# Shaping a nanobody against a Fido domain protein

The surface this nanobody covers is formed by two helices and the loop between them, near the C-terminus of a Fido domain-containing protein from Alphaproteobacteria.

Target sequence: MKPPVWVPLAAVFVIHDRQIARHGGGAGLRDRALLESGCSRPLNLWAYGSPSLEELSAAYAFGIVKAHAFIDGNKRTAFVTAITFLRLNDLVFRPDPVGGVQMMEGLAAGTVSEADFATWLQEGTTPLAS

Starting nanobody: QVQLQESGGGLVQAGGSLRLSCAASGTSLIPLKMGWYRQAPGKERELVAGIIFRTRKTYADSVKSRFTISRDNAKNTVYLQMNSLKPEDTAVYYCAAKGPGGPKYQYWGQGTQVTVSS

Structure prediction before any mutation:
């Protein structure tokens, strides 16, 4: 199996900056080590298992939102990072916007599990058109 | 608000089959999980089968291999196919749904009676 194309940490910072610029909130990173740990979750899953791309994407969303390493924009950054990961791996996910907010709020609060989030991604992803 | 409407209950002889349907309507809620509970007189309500979106299914041990849950997202409808019915399956069957916002099933139908005679 060919290795996934990962989201570089630098790209996560760019994503965060854009979310703050677009939607507001305080800029800043409270804890870089927590962010790095959160972003390593998908790499660890891949190293020790046989995860799908959607499971790895869910691991990005979960890892970043639970790390809560930014002052603001953690949910939005987590979600956009997960979507970006899918796109880098030739998968497209375009959820209903209200549904996306509900799922990210649930993931952050723990009322949506990482596995449930992965199932949601799996049912909504399509291959990038050839 | 999500509204749930069950149908398909009734009287059937042991060994027979029934198919329950649960139509979900309402606005703005993604039903993360849907499921069927049942309650016999004098007993607590118990989970029978659950489905996460369309594909991830769970069943109570007492109904494994006899009952099948499925979901049609185009119609926003959940089905429970009940085969090889036994008198102990007699109960009111309730459809339930859980959105992302809470840890438990938040929405419930009014119930449909299933009676299995010997």
């Amino acid at each position: 199996m060919k290795p996934p194309v990962w989201v570089p940490l630098a790209a996560v910072f760019v994503i965060h900056d854009r979310q703050i610029a677009r939607h507001g909130g305080g800029a800043g990173l409270r804890d870089r080590a927590l962010l790095e740990s959160g972003c390593s979750r998908p790499l660890n899953l891949w190293a020790y298992g046989s995860p799908s791309l959607e499971e790895l994407s869910a691991a990005y969303a979960f890892g970043i939102v639970k790390a809560h390493a930014f002052i603001d924009g953690n949910k939005r950054t987590a979600f956009v990072t997960a979507i970006t990961f899918l796109r880098l791996n030739d998968l497209v996910f375009r959820p209903d916007p209200v549904g996306g907010v509900q799922m990210m709020e649930g993931l952050a609060a723990g009322t949506v599990s990482e596995a449930d989030f992965a199932t949601w991604l799996q049912e909504g992803t399509t291959p990038l058109a050839s | 608000q999500v509204q749930l409407q069950e149908s398909g209950g009734g009287l059937v002889q042991a060994g027979g089959s029934l198919r329950l349907s649960c139509a979900a309507s309402g606005t703005s809620l993604i039903p993360l999980k849907m499921g069927w509970y049942r309650q016999a007189p004098g007993k607590e309500r118990e989970l029978v089968a659950g489905i996460i979106f369309r594909t991830r299914k769970t069943y109570a041990d007492s109904v494994k291999s006899r009952f099948t849950i499925s979901r049609d997202n185009a119609k926003n409808t959940v089905y429970l196919q009940m085969n090889s019915l036994k008198p102990e399956d007699t109960a009111v069957y309730y459809c339930a749904a859980k959105g992302p916002g809470g840890p438990k099933y938040q929405y419930w139908g009014q119930g449909t009676q299933v009676t299995v005679s010997s």

Residues are numbered sequentially along each chain, not by an antibody scheme. All structures and shifts in binding here are computed by a model that scores predicted interfaces; none is measured.

## Design 1: S28A, P31L, P103K

The nanobody takes S28A and P31L in CDR1 and P103K in CDR3. The old residues have no assignable contacts, since the model cannot place the starting nanobody reliably. Together the changes are predicted to strengthen binding greatly, and all three enter the running best.

The backbone of Ala28 hydrogen-bonds to target Gln102, Lys103 bonds to the backbone of target Gly110, and Leu31 makes no consistent contact. Removing two prolines may free the loops to fit the surface, but no single change can be credited.

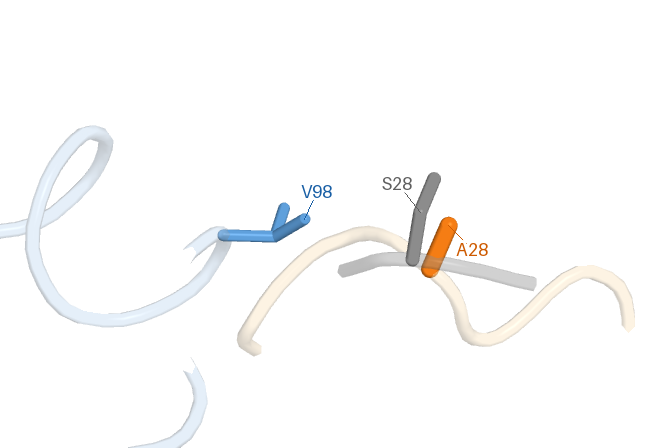
S28A beside target Val98, with the old side chain in gray, the new one in orange and the target in blue. Dashes in these pictures mark polar contacts in a single prediction; the text goes by what most predictions agree on, which may be fewer bonds.

## Design 2: L29Q, K98S, G102Y

L29Q replaces a CDR1 leucine that grazes target Gln102. In CDR3, K98S removes a lysine hydrogen-bonded to the backbone of target Thr111, and G102Y enlarges a glycine that brushes the same threonine. The design is inferior to the running best by the score and is dropped.

Gln29 and Tyr102 remain marginal, Ser98 has no stable partner, and the binder's Phe53 stops packing against target Thr119. Serine is probably too short to replace the lysine's bond, though losing the glycine could also matter.

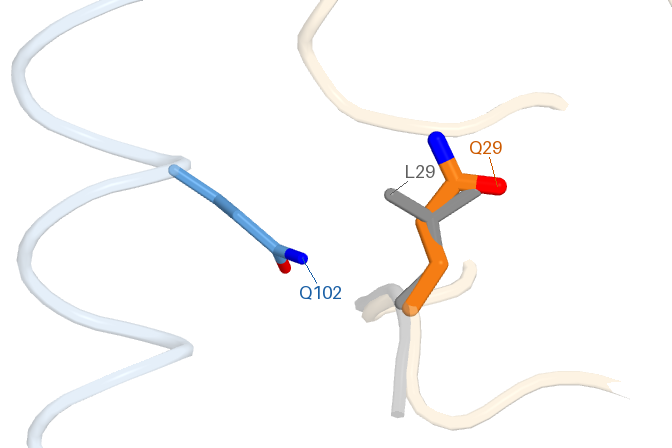
L29Q with target Gln102.

## Design 3: R54F

R54F alters a CDR2 arginine that holds target Glu123 through a salt bridge and a backbone hydrogen bond. The change is expected to reduce affinity sharply, so Arg54 stays.

The model no longer finds a dependable binding arrangement. Phenylalanine cannot pair with a carboxylate, which suggests that this position benefits from a positive, or at least polar, side chain.

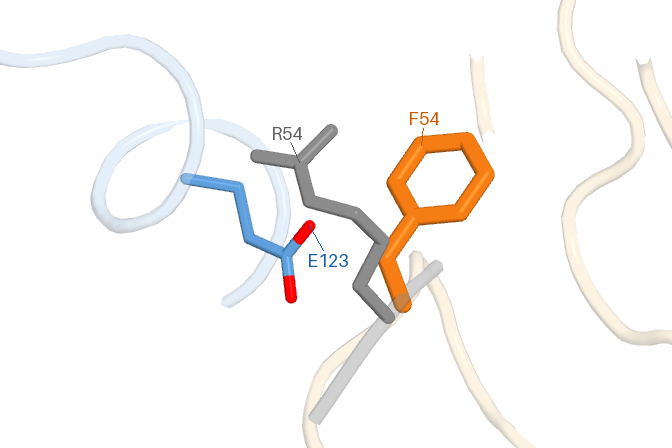
R54F laid onto the earlier design's pose, with target Glu123.

## Design 4: L29K

L29K puts a charge where the binder's Leu29 only skims target Gln102. Predicted binding is essentially unchanged, and the running best keeps leucine.

Lys29 rests more fully against that glutamine, to no evident benefit. The position seems to lie at a tolerant edge of the interface.

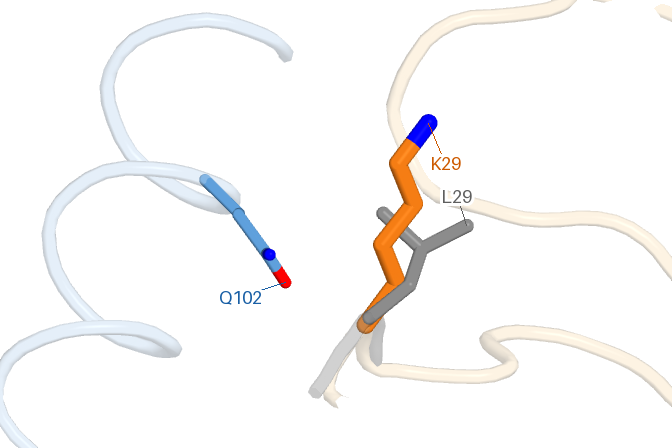
L29K with target Gln102.

## Design 5: K103D

K103D reverses the charge of the CDR3 lysine that bonds to the backbone of target Gly110. By the score, the result is about level with the running best, and the change is not adopted.

Asp103 only brushes target Gly110 and Thr111, while the binder's Arg56 gains packing against target Thr119. Either the lysine's bond contributes little or the new packing offsets its loss.

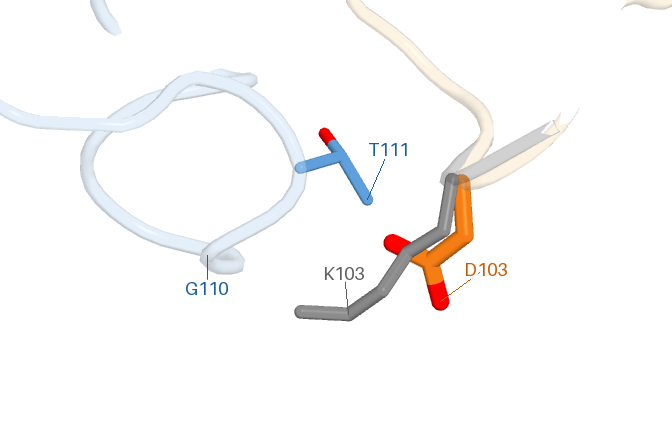
K103D with target Gly110 and Thr111.

## Design 6: F53L, T55G, R56K

F53L, T55G and R56K all fall in CDR2. Phe53 lies against target Met103, Thr119, Trp120 and Glu123. Thr55 hydrogen-bonds to that glutamate through backbone and side chain, and Arg56 forms a salt bridge with target Asp116. The combination is predicted to weaken binding greatly and is discarded.

No reliable complex emerges. Leucine stays hydrophobic and lysine stays positive, but a ring, a hydroxyl and a guanidinium group disappear together, and any of these losses could be responsible.

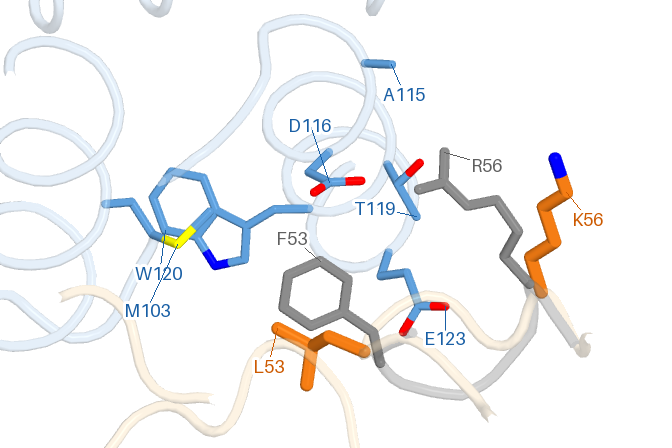
F53L and R56K laid onto the earlier pose, with target Met103, Asp116, Thr119, Trp120 and Glu123.

## Design 7: L29I, K33S, F53W

In CDR1, L29I alters the light contact with target Gln102, and K33S replaces a lysine salt-bridged to target Asp116. F53W enlarges the ring seated on target Met103, Thr119, Trp120 and Glu123. This design is far inferior by the score, and the running best stands.

The nanobody's placement becomes uncertain. Tryptophan may be too bulky for the patch, or the missing salt bridge may matter more; the effects cannot be separated.

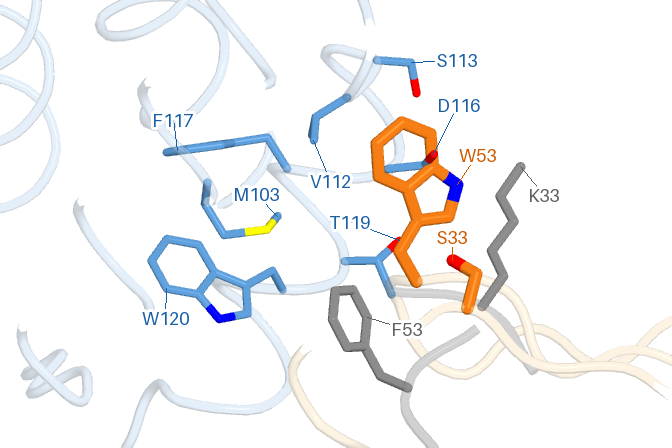
F53W and K33S laid onto the earlier pose, with target residues including Met103, Asp116, Thr119 and Trp120.

## Design 8: F53K, R56E, G102K

F53K replaces the ring lying against target Met103 and Trp120, R56E reverses the charge paired with target Asp116, and G102K lengthens the residue grazing target Thr111. These changes are expected to reduce affinity severely, and none is kept.

The model cannot settle on a complex. A charge on a hydrophobic patch and an acid facing another acid are both plausible causes.

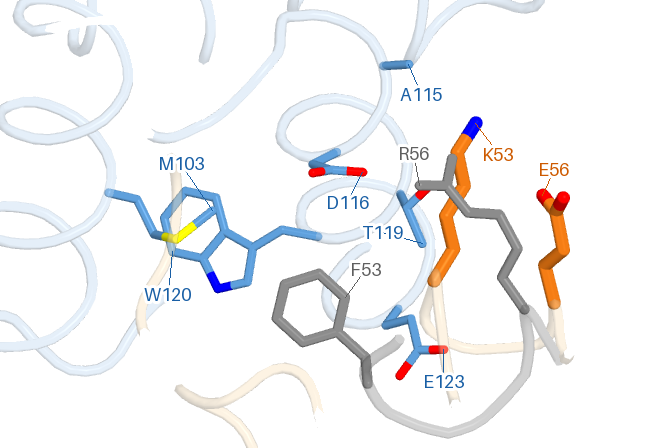
F53K and R56E laid onto the earlier pose, with target Met103, Asp116, Thr119, Trp120 and Glu123.

## Design 9: G101Y

G101Y adds an aromatic side chain in CDR3, where Gly101 makes only faint contact with target Thr111. It is predicted to strengthen binding greatly and joins the running best.

Tyr101 lies against target Gln102 and Glu105 and hydrogen-bonds to the glutamate. Tyrosine probably suits this polar helix face because its ring covers the long side chains while its hydroxyl can engage the carboxylate.

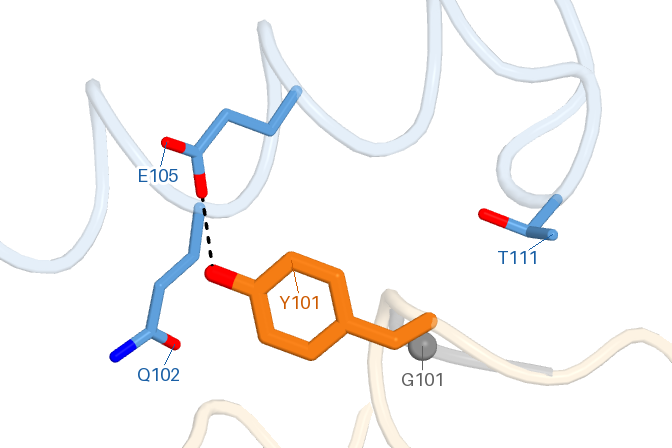
G101Y with target Gln102, Glu105 and Thr111.

## Design 10: L32V

L32V shortens a CDR1 leucine that sits against target Val112 and Asp116. The design is superior by the score and becomes the running best.

Val32 keeps the contact with target Asp116 but gives up target Val112, so contacts alone do not explain the gain. A compact side chain may let the surrounding loops sit more comfortably.

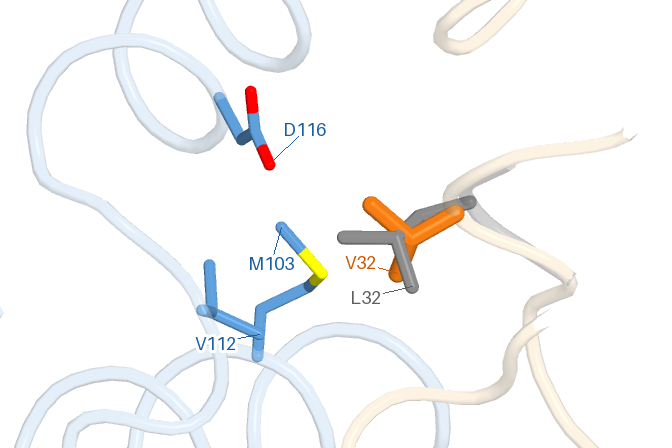
L32V with target Met103, Val112 and Asp116.

## Design 11: G102A

G102A adds a methyl group to the CDR3 glycine that lightly touches target Thr111. The change is expected to reduce affinity greatly, so glycine remains.

Ala102 has no lasting contact, and the nanobody shifts. Its Ile30 trades packing on target Gly99 for target Gln102, Ile52 leaves target Thr119, and Arg56 loses its bond to the backbone of target Ala115. Glycine probably allows a loop shape or close approach that a side chain hinders, which would also fit Designs 2 and 8.

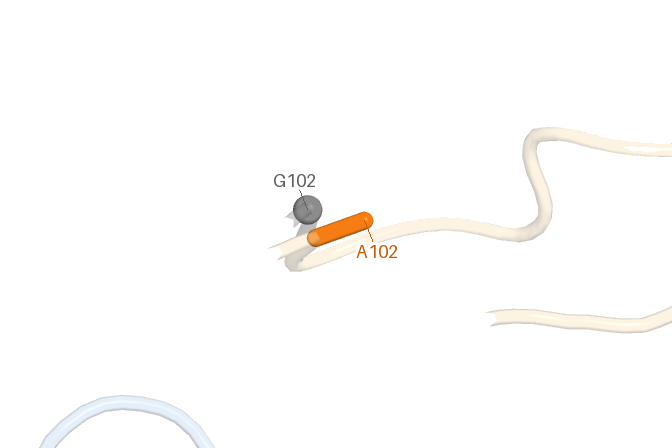
G102A, with the old binder laid onto the new pose and no target residue near enough to draw.

## Design 12: V32Y, F53P, T55K

V32Y enlarges the residue against target Asp116, F53P removes the aromatic ring from target Met103, Thr119 and Trp120, and T55K replaces the threonine bonded to target Glu123. By the score the result is far inferior, and it is set aside.

No trustworthy placement remains. Crowding by tyrosine, a backbone constrained by proline and loss of the threonine hydroxyl could each contribute.

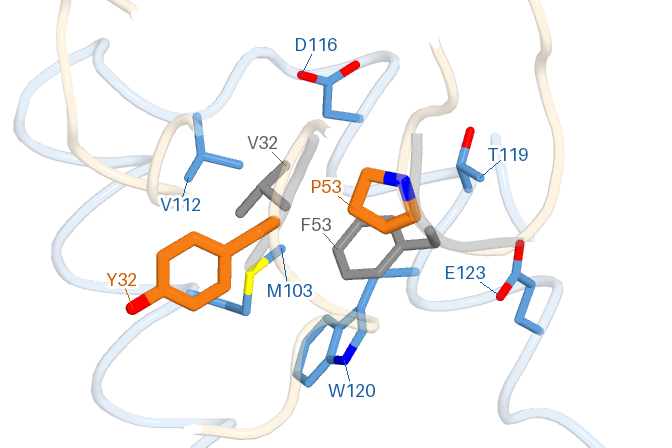
F53P and V32Y laid onto the earlier pose, with target Met103, Val112, Asp116, Thr119, Trp120 and Glu123.

## Design 13: P100L

P100L replaces a CDR3 proline that rests on target Gln102 and bonds through its backbone to target Thr111. Binding is predicted to weaken sharply, and proline is retained.

Leu100 preserves those contacts, but Tyr101 loses its packing against target Gln102 and its bond to target Glu105, and Ala28 loses its bond to target Gln102. Proline's rigidity likely helps position the neighboring tyrosine.

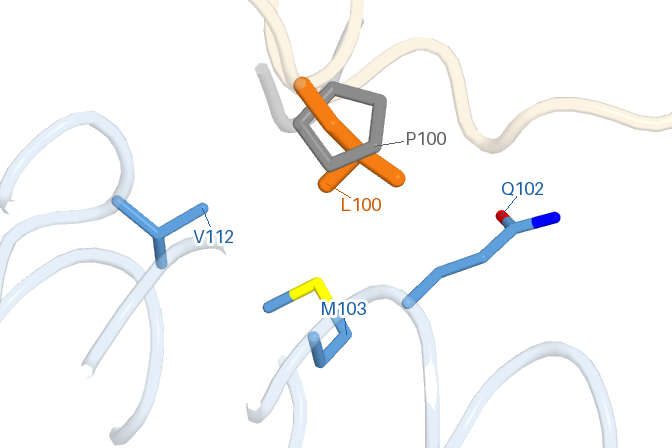
P100L with target Gln102, Met103 and Val112.

## Design 14: V32L, Y101S, K103P

V32L and K103P restore starting residues where Val32 meets target Asp116 and Lys103 meets target Thr111. Y101S shrinks the tyrosine covering target Gln102 and Glu105. The set is expected to reduce affinity greatly and is not carried forward.

Leu32 contacts target Met103 and Asp116, Ser101 merely grazes target Thr111, and Pro103 has no regular partner. Ala28 loses its bond to target Gln102 and Ile52 leaves target Thr119, although Phe53 and Arg54 gain packing against target Glu123. Given Designs 9 and 10, losing the tyrosine and the valine probably explains much of the decline.

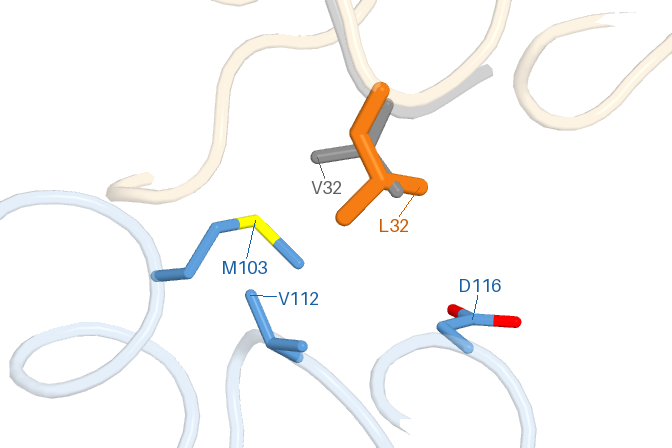
V32L with target Met103, Val112 and Asp116.

## Design 15: V32D

V32D puts an acid in place of the valine resting against target Asp116. It is predicted to weaken binding severely, and Val32 stays.

The model finds no convincing complex. Repulsion between the aspartates and the cost of burying a charge are the likely reasons.

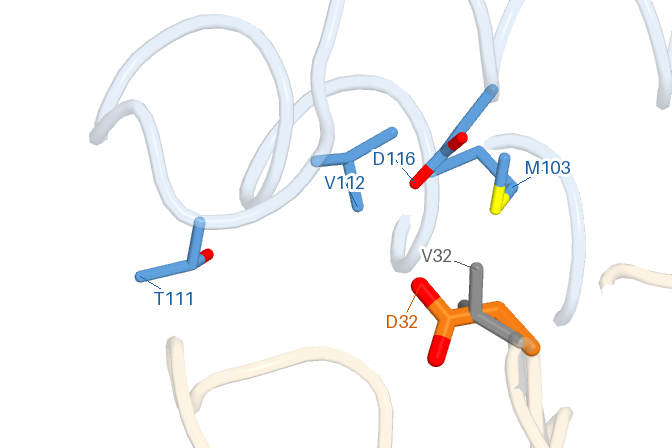
V32D laid onto the earlier pose, with target Met103, Thr111, Val112 and Asp116.

## The resulting nanobody

Design 10 is the overall best, carrying S28A, P31L, L32V, G101Y and P103K. It is far superior to the start by the score, and its interface is predicted with confidence.

Final sequence: QVQLQESGGGLVQAGGSLRLSCAASGTALILVKMGWYRQAPGKERELVAGIIFRTRKTYADSVKSRFTISRDNAKNTVYLQMNSLKPEDTAVYYCAAKGPYGKKYQYWGQGTQVTVSS

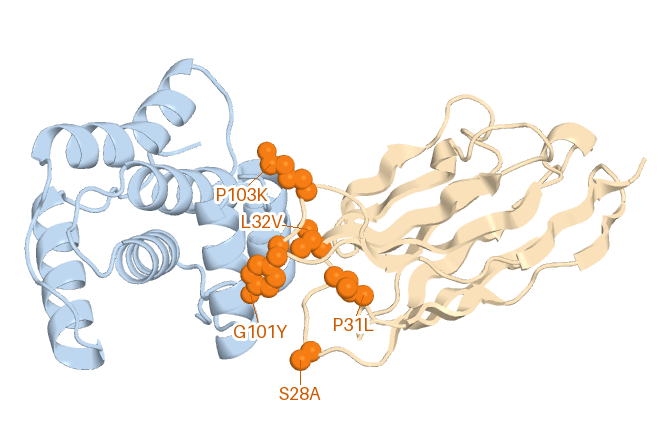
The whole final complex, with the target pale blue, the binder pale orange and side chains that differ from the start as orange spheres.

## What this target wants from a binder

Along the target helix bearing Asp116 and Glu123, the predictions favor positive and hydrogen-bonding partners in CDR2: Arg54 and Thr55 at the glutamate, and Arg56 at the aspartate. Beside them, Ile52 and Phe53 supply hydrophobic packing, with the ring covering target Met103, Thr119 and Trp120. Of these binder residues only Arg54 is tested alone, and the final model shows just its backbone bond.

On the other helix, the predictions favor a tyrosine at binder position 101 against target Gln102 and Glu105, flanked by rigid Pro100 and flexible Gly102. The binder's Ala28 and Ile30 add backbone bonds to that glutamine, while Lys98 and Pro100 hold the target's connecting loop at Thr111. Binder position 32 does best with compact, nonpolar valine, whereas positions 29 and 103 each tolerate a change of charge.

The predictions disfavor an acid facing target Asp116, a hydrophobic ring in place of the binder's Arg54, combined changes that replace its Phe53, and substitutions at the proline and glycine on either side of its Tyr101.